# A minibinder against a Rhizopus cytidyltransferase-like protein

The target is a cytidyltransferase-like domain-containing protein from Rhizopus, possibly represented here by a single domain.

Target sequence: MNTIVSTSYNLSPLSFDEPYQFPRHFLPDVMKDESKIPLVLVACGSFSPITYLHLRMFEMAQDHFKERNEFELLTGYYSPVSDYYMKEGLARAEHRVKMCQLAVETTSDWLMVDPWEARQTTYQRTAIVLDHFEHELNTVGGGILTASGERKKIRIMLLAGGDLIASFGHPGVWATEDVSGKDYNKWSNNS

The site spans a target strand from Arg155 to Gly161 and the helices around it, which carry Met60, His64, Ala127, Leu164 and Phe168. The binder has 64 residues, with three strands followed by a helix.

Starting design: MELKSRIFKFKVNGRYIEVELLSNEELAFAIIDINADEEEMEDEDESDEAEEMRKAIEKYFFDQ

Computed backbone of the complex, before any changes:
């Protein structure tokens, strides 16, 4: 008698109850400086759970772009991976999205969580995820309005840390003098 | 805390890629543009560092 039905089907499929909607509530209606390139940052990751360092990364990126004149940073998105990413210890996508939303959307005035990737039933390559943001922001949304009444295409870039930075390899990527084994390991702890 | 910045430019699968590595005493992260302008890619990086980065981008962004 081998008919014990596993609850794996209930644990594997997404259980999001509402229809998908692309979040836009912190995207400004009009960019402030039409001489700049409008920019959106996307951070892909497991966020299982989201940590202080994940939030800190966006804060530092925001400061970075404030000091430069080329881009106007409009908003940022967290994009949690689907359950099919197959990472050891990965919490279910529904929980990871909810935790991100609680950490971000209740305390931030410029960051949002997009559940599109998390809702997928297959792993999505990061280029495909960025194509999704391109479609939603520039095709469906028509870009961003300028003060002169024109619409500009929004530039979309990935904000990355953690495993991707580690995969860039050697301490020499950063600088030879800094390969004493101290500087590059700080942010990977407890993340 | 001041961020140190290094910029790498190269191609992956016919796309122009720009990676800005940012770091300080606290953390390191990257800002990655996979749709960089061809006009800004005059000086592709050919270093060993850039090659390792190119391979990682190909693997994580484009491969299955």
């Amino acid at each position: 008698m081998n008919t014990i039905v596993s609850t794996s089907y209930n644990l594997s499929p997404l259980s999001f109850d509402e229809p998908y909607q692309f979040p836009r509530h912190f995207l400004p209606d009009v960019m402030k400086d039409e001489s700049k390139i409008p920019l959106v940052l996307v951070a892909c990751g497991s966020f299982s759970p989201i940590t202080y360092l994940h939030l800190r990364m966006f804060e530092m990126a925001q400061d970075h772009f404030k000091e430069r004149n080329e881009f106007e940073l409009l908003t940022g998105y967290y994009s949690p991976v689907s359950d099919y990413y197959m990472k050891e210890g990965l919490a279910r996508a529904e929980h990871r999205v909810k935790m991100c939303q609680l950490a971000v959307e209740t305390t931030s005035d410029w960051l949002m969580v997009d559940p599109w990737e998390a809702r997928q039933t297959t792993y999505q390559r990061t280029a495909i995820v960025l194509d999704h943001f391109e479609h939603e922001l520039n095709t469906v949304g028509g870009g961003i309005l300028t003060a002169s009444g024109e619409r500009k295409k929004i530039r979309i870039m990935l904000l990355a840390g953690g495993d991707l930075i580690a995969s860039f390899g050697h301490p020499g990527v950063w600088a030879t003098e800094d390969v004493s084994g101290k500087d590059y390991n700080k942010w990977s702890n407890n993340s | 805390m001041e961020l140190k910045s290094r910029i790498f430019k190269f191609k992956v699968n016919g796309r122009y890629i720009e990676v800005e590595l940012l770091s300080n005493e606290e953390l390191a992260f990257a800002i990655i543009d996979i749709n960089a302008d061809e006009e800004e890619m005059e000086d592709e990086d050919e270093s060993d560092e850039a090659e390792e980065m190119r391979k990682a981008i190909e693997k994580y962004f484009f491969d299955q």

All structures and binding changes here are computational predictions, not observations. Each step is compared with the current lead, initially the starting design. Substitutions are always in the binder and come in groups, so explanations are inferences.

## The binder's strands and helix

Step 1 changes glutamate 20 to glutamine, glutamate 25 to glutamine, isoleucine 57 to alanine and tyrosine 60 to arginine. The set is predicted to be unfavorable for binding and is dropped.

Neutral Gln20 loses glutamate's salt bridge to target Arg68 and hydrogen bond to His64. The short Ala57 hardly reaches target Phe168, and Arg60 keeps target Leu164 but loses Ser167. Position 25 has no steady contact either way. Both polar and hydrophobic losses may contribute.

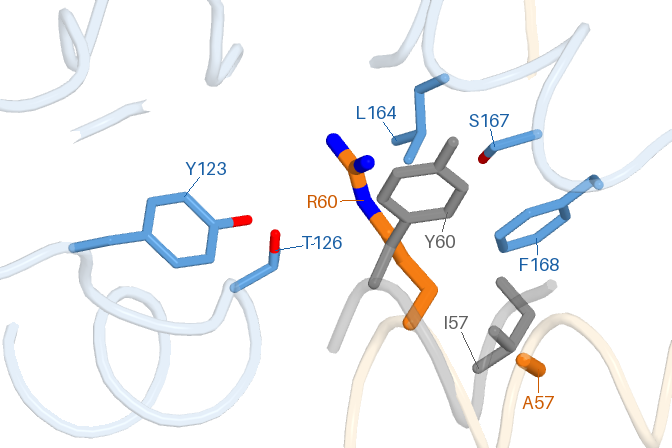
Tyrosine 60 to arginine and isoleucine 57 to alanine near target Leu164, Ser167 and Phe168, with old side chains gray, new ones orange and target residues blue. Only one of the repeated predictions is pictured each time, with dashes for its possible hydrogen bonds; the discussion ignores those that don't recur across predictions.

In step 2, consider leucine 22 to isoleucine, glutamate 26 to alanine and phenylalanine 29 to leucine. Predicted affinity is neither raised nor lowered, and the lead stands.

Ile22 keeps target His64 and adds Met60, while Ala26 gives up a salt bridge to target Arg56. Leu29 loses target Ala61 but still lies against Met57, Met60 and Leu159, suggesting that this greasy patch accepts a smaller hydrophobic side chain.

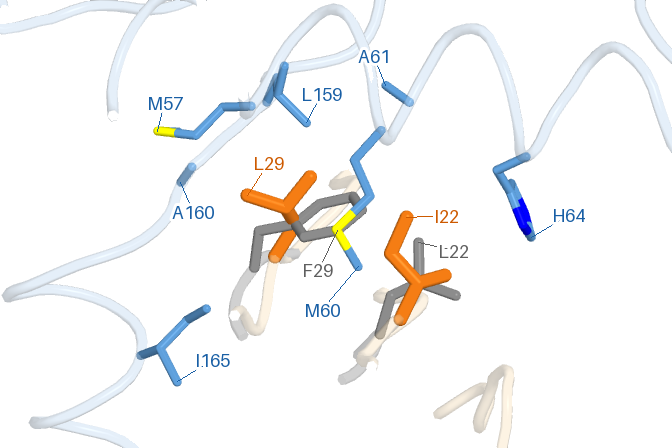
Phenylalanine 29 to leucine and leucine 22 to isoleucine, with target Met57, Met60, His64 and Leu159.

If step 3 introduces alanine 28 to leucine, phenylalanine 29 to glutamine and glutamate 49 to lysine, binding is predicted to weaken sharply. The set is discarded.

The variant has no reliable modelled placement, so its contacts are unknown. Glutamine may be too polar for the patch that Phe29 filled. Leucine could also crowd target Trp174, which Ala28 touched, and Lys49 reverses a charge beside target Gly172 and Val173.

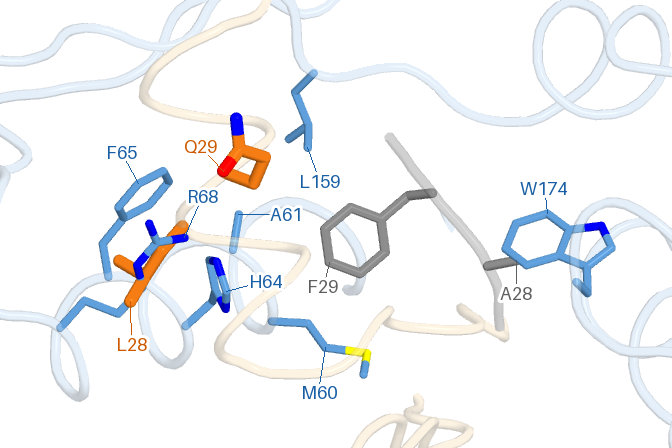
Phenylalanine 29 to glutamine and alanine 28 to leucine, laid onto the earlier design's pose, with target Met60, Leu159 and Trp174.

In step 4, changing alanine 36 to leucine, glutamate 51 to isoleucine and glutamate 52 to arginine favors binding in the model. All three are carried forward in a new lead.

Positions 36 and 51 make no steady contact before or after. Glu52 rested on target His170, whereas Arg52 only grazes Phe168. Elsewhere, binder Arg15 gains a salt bridge to target Asp131, while binder contacts with target Asp178 and Trp174 are lost. The substituted residues' own contacts do not explain the gain.

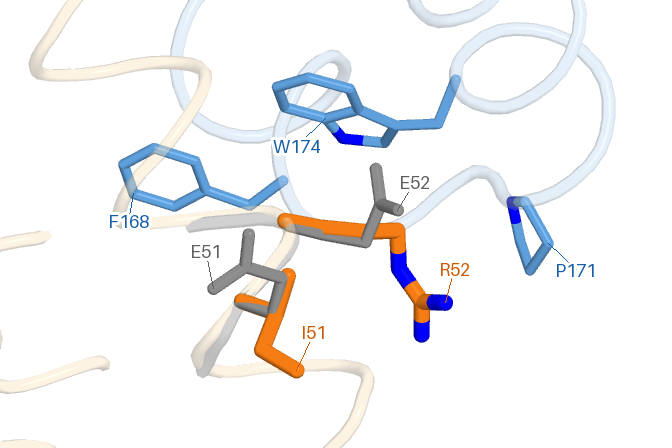
Glutamate 52 to arginine and glutamate 51 to isoleucine, with the old binder laid onto the new pose, near target Phe168, Pro171 and Trp174.

Step 5 combines leucine 27 to methionine, arginine 52 to lysine, isoleucine 57 to valine and tyrosine 60 to aspartate. The predicted bottom line is binding unaffected, so none is kept.

Met27 adds target Met57 to leucine's contacts with Arg56 and Met60. Tyr60 only brushes the target in the current lead, whereas Asp60 meets target Leu164 and hydrogen-bonds to Ser167. Lys52 has no steady contact, and Val57, like isoleucine here, just grazes target Phe168. The added contacts bring no evident net benefit.

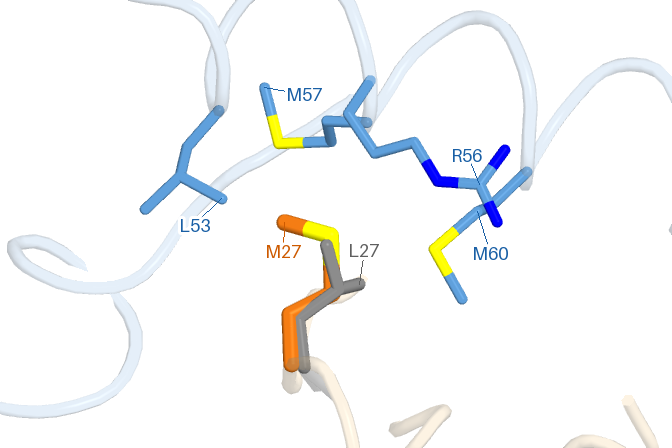
Leucine 27 to methionine, with target Leu53, Arg56, Met57 and Met60.

## The strand pairing and the helix's end

Step 6 changes aspartate 33 to tryptophan, glutamate 40 to tryptophan, lysine 55 to arginine and phenylalanine 61 to threonine. This is computed to be unfavorable for binding, and the lead stays.

The tryptophans remove both acids' salt bridges to target Arg155, although Trp33 still leans on that residue and Met157. The small, polar Thr61 keeps a backbone hydrogen bond to target Ala127 but loses Leu158 and Leu164. Position 55 stays out of contact. The binder shifts, and its Ile34 leaves target Ala127 and Leu130.

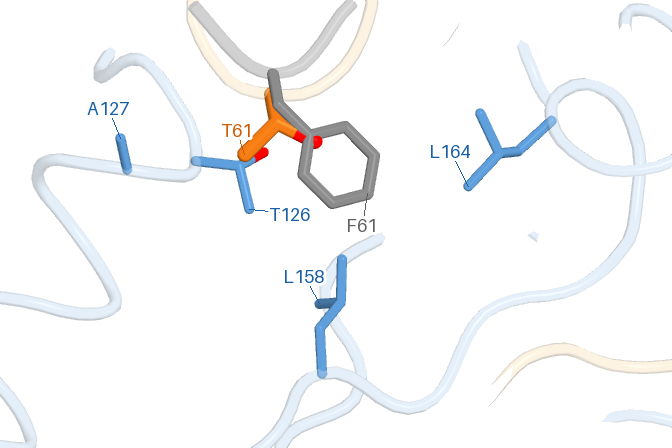
Phenylalanine 61 to threonine, with target Thr126, Ala127, Leu158 and Leu164.

For step 7, consider leucine 3 to lysine, arginine 15 to lysine, aspartate 33 to glycine and isoleucine 57 to threonine. Modelled affinity is lowered, and the set is dropped.

As the binder repositions, Lys3 trades packing on target Met60 for a hydrogen bond to His64 and a salt bridge to Glu67. However, Lys15 loses the bridge to target Asp131, and Gly33 loses the one to Arg155. Glycine may also loosen the strand. Thr57 skims target Leu164 instead of Phe168.

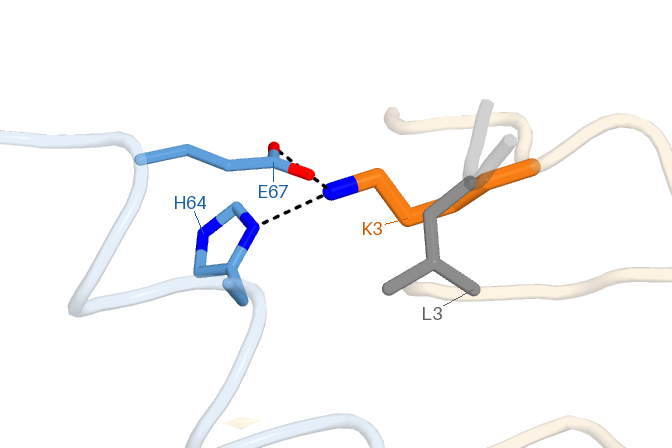
Leucine 3 to lysine, with the old binder laid onto the new pose, beside target His64 and Glu67.

If step 8 introduces glutamate 26 to histidine, methionine 53 to leucine and phenylalanine 61 to tyrosine, binding is expected to weaken. The lead is unchanged.

His26 loses the salt bridge to target Arg56, though that loss was tolerated in step 2. Leu53 preserves contact with target Phe168. The pose moves, and Tyr61 keeps target Thr126 and Leu158 but loses Leu164. Its added hydroxyl may fit poorly between the leucines.

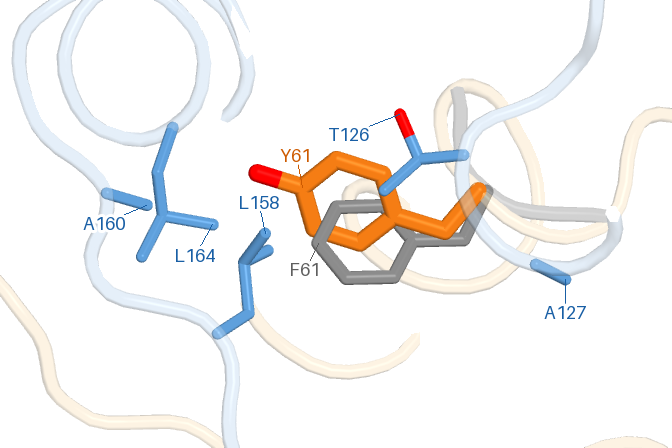
Phenylalanine 61 to tyrosine, with target Thr126, Ala127, Leu158 and Leu164.

In step 9, changing leucine 27 to methionine, aspartate 37 to proline, tyrosine 60 to asparagine and phenylalanine 61 to leucine is predicted to favor binding. This variant becomes the current lead.

Met27 extends to target Leu53 and Met57. Pro37 rests against target Arg155, where aspartate had no steady contact, and may stiffen its loop. Asn60 touches target Leu164 and hydrogen-bonds to Ser167, while Leu61 retains phenylalanine's partners with less bulk. Step 5 made similar contacts at 27 and 60 without gain, which points toward Pro37 or Leu61, though neither is tested alone.

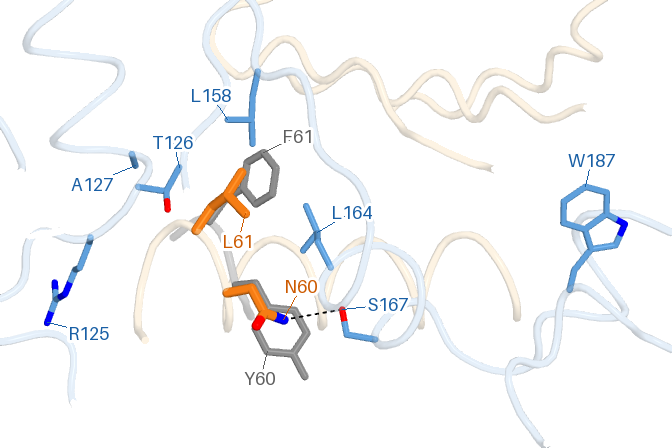
Phenylalanine 61 to leucine and tyrosine 60 to asparagine, with target Thr126, Leu158, Leu164 and Ser167.

## Around target Phe168 and His64

Step 10 combines leucine 21 to phenylalanine, isoleucine 32 to leucine, isoleucine 34 to valine and proline 37 to leucine. The predicted bottom line is poorer binding, and none is kept.

Phe21 adds target Ile165 to its Phe168 contact. Leu32 keeps the backbone pairing with target Leu158 and adds Leu164. However, the shorter Val34 loses target Ala127, Leu37 scarcely meets Arg155, and binder Asp63 loses its backbone hydrogen bond to target Arg125. Looser fit around this loop may outweigh the new packing.

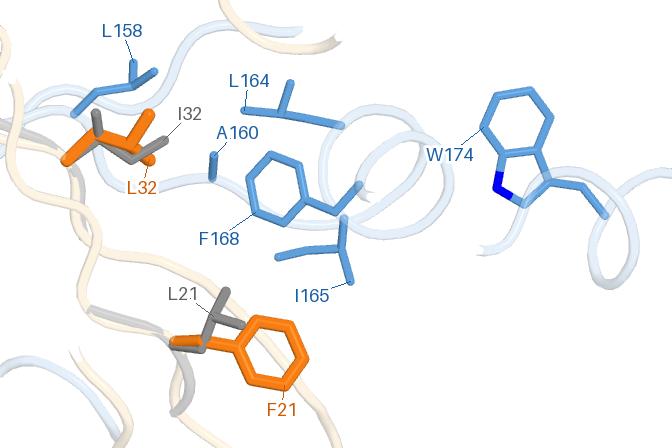
Isoleucine 32 to leucine and leucine 21 to phenylalanine, with target Leu158, Leu164, Ile165 and Phe168.

Step 11 changes arginine 15 to tyrosine, glutamate 49 to leucine and phenylalanine 62 to arginine. The set is predicted to be unfavorable for binding and is dropped.

Leu49 gains contact with target Trp174, and binder Arg52 engages target Phe168. But uncharged Tyr15 loses the salt bridge to target Asp131, and Arg62 only brushes target Ala127, which phenylalanine covered. Binder Leu21 and Ile57 also leave target Phe168, so the costs appear spread across the interface.

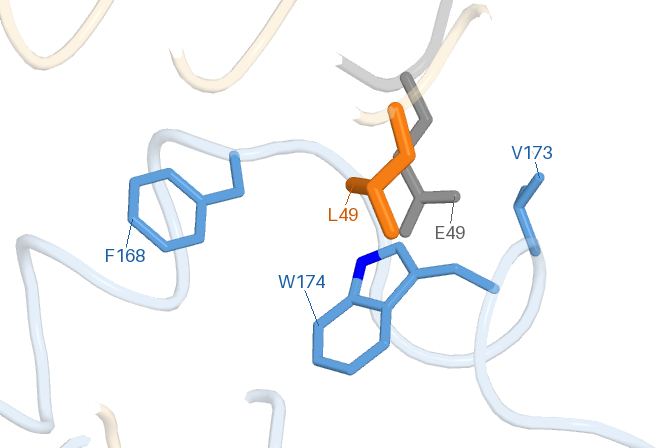
Glutamate 49 to leucine, with target Phe168, Val173 and Trp174.

In step 12, consider valine 19 to alanine, methionine 53 to glutamine and phenylalanine 62 to isoleucine. Computed affinity is lowered, so the lead stands.

Ala19 loses a marginal contact with target Phe168. Gln53 keeps that ring and adds target Trp174, but places a polar amide against aromatic surfaces. Ile62 only skims target Ala127. Binder Ala56 and Asn60 lose packing on target Ser167 and Leu164, respectively, suggesting a less snug helix.

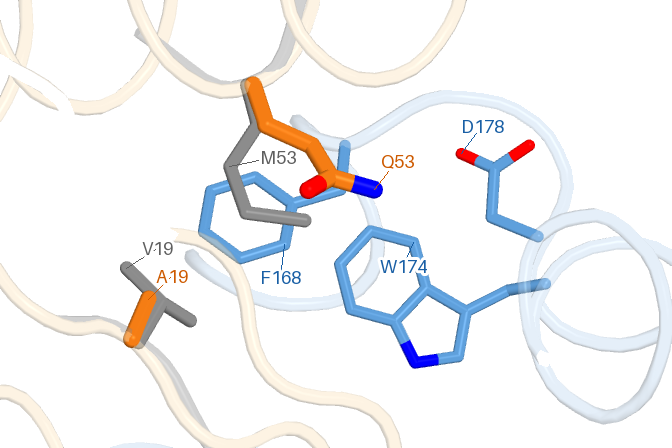
Methionine 53 to glutamine and valine 19 to alanine, with target Phe168, Trp174 and Asp178.

If step 13 introduces arginine 6 to glutamine, leucine 22 to arginine, glutamate 26 to arginine and isoleucine 57 to valine, binding is predicted to stay about the same. The lead is retained.

Arg22 adds a hydrogen bond to its packing on target His64, perhaps offsetting Arg26's loss of the bridge to target Arg56. Val57 still reaches target Phe168 despite a shifted pose. Position 6 has no steady partner either way.

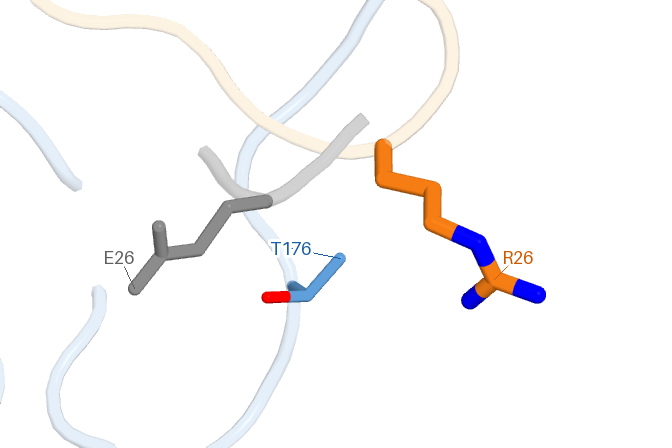
Glutamate 26 to arginine, with the old binder laid onto the new pose, near target Thr176.

In step 14, changing asparagine 24 to threonine, isoleucine 57 to leucine and leucine 61 to phenylalanine strongly disfavors binding in the model. The set is discarded.

Thr24 meets target Met60 more fully, and Leu57 keeps target Phe168. But the binder shifts, and Phe61 lies on target Gly162 and Ile165, losing leucine's packing and its backbone bond to Ala127. Binder Arg15 loses its salt bridge too. Earlier leads accommodated Phe61, so the cost probably depends on the surrounding substitutions.

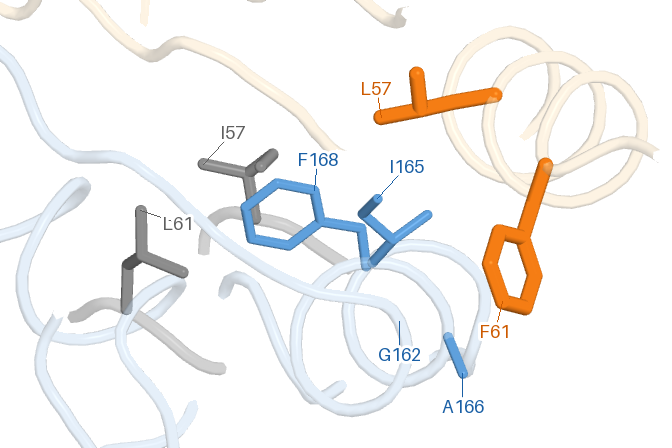
Leucine 61 to phenylalanine and isoleucine 57 to leucine, with the old binder laid onto the new pose, near target Gly162, Ile165 and Phe168.

Step 15 combines arginine 6 to threonine, glutamate 20 to asparagine, leucine 21 to phenylalanine and leucine 22 to phenylalanine. The predicted bottom line is binding unaffected, and the lead stays.

Thr6 makes no steady contact, and Phe22 keeps target His64. Asn20 loses glutamate's bonds to target His64 and Arg68, while Phe21 again adds target Ile165, possibly compensating. The loss at position 20 therefore seems insufficient by itself to explain step 1.

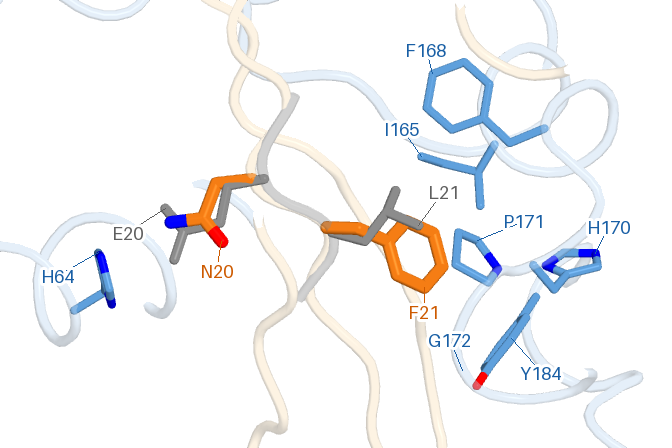
Leucine 21 to phenylalanine and glutamate 20 to asparagine, with target His64, Ile165 and Phe168.

## The resulting complex

The best design overall comes from step 9 and includes the substitutions of step 4. It is predicted to bind better than the starting design, with a confidently modelled interface.

Final design: MELKSRIFKFKVNGRYIEVELLSNEEMAFAIIDINLPEEEMEDEDESDEAIRMRKAIEKNLFDQ

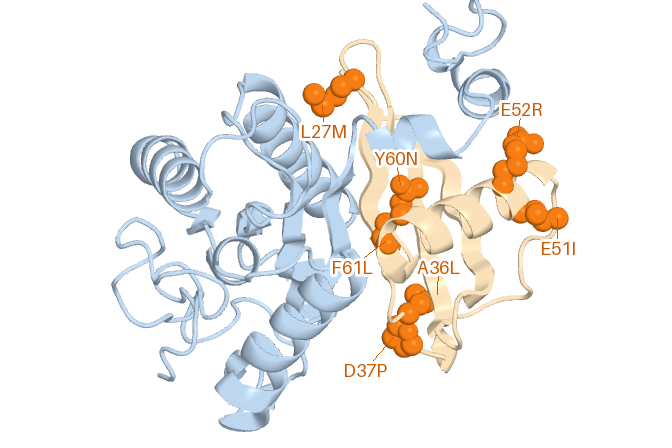
The whole final complex, with the target pale blue, the binder pale orange and side chains that differ from the start as orange spheres.

## What this target wants

The predictions favor a binder strand paired with the target's, through backbone hydrogen bonds from binder Ala30 and Ile32 to target Ala160 and Leu158. Hydrophobic side chains flank it: phenylalanine or leucine at 29 and methionine at 27 against target Met57 and Met60, Ile31 against Phe65 and Met157, and Ile34 against Ala127 and Leu130.

On the binder's helix, they favor Met53 and isoleucine or valine at 57 against target Phe168, Leu61 between target Leu158 and Leu164, and Phe62 over target Ala127. A small polar residue at 60 can hydrogen-bond to target Ser167.

Around the edge, the favored design pairs Arg15 with target Asp131 and sets Asp33, Pro37 and Glu40 beside target Arg155. Binder positions 6, 20, 22 and 26 appear more tolerant.

The predictions argue against polar replacements at 29, 53, 61 and 62, alanine or threonine at 57, and losing the salt bridges at 15 and 33. Each warning rests on grouped substitutions, so it is a tendency rather than a measured single-residue effect.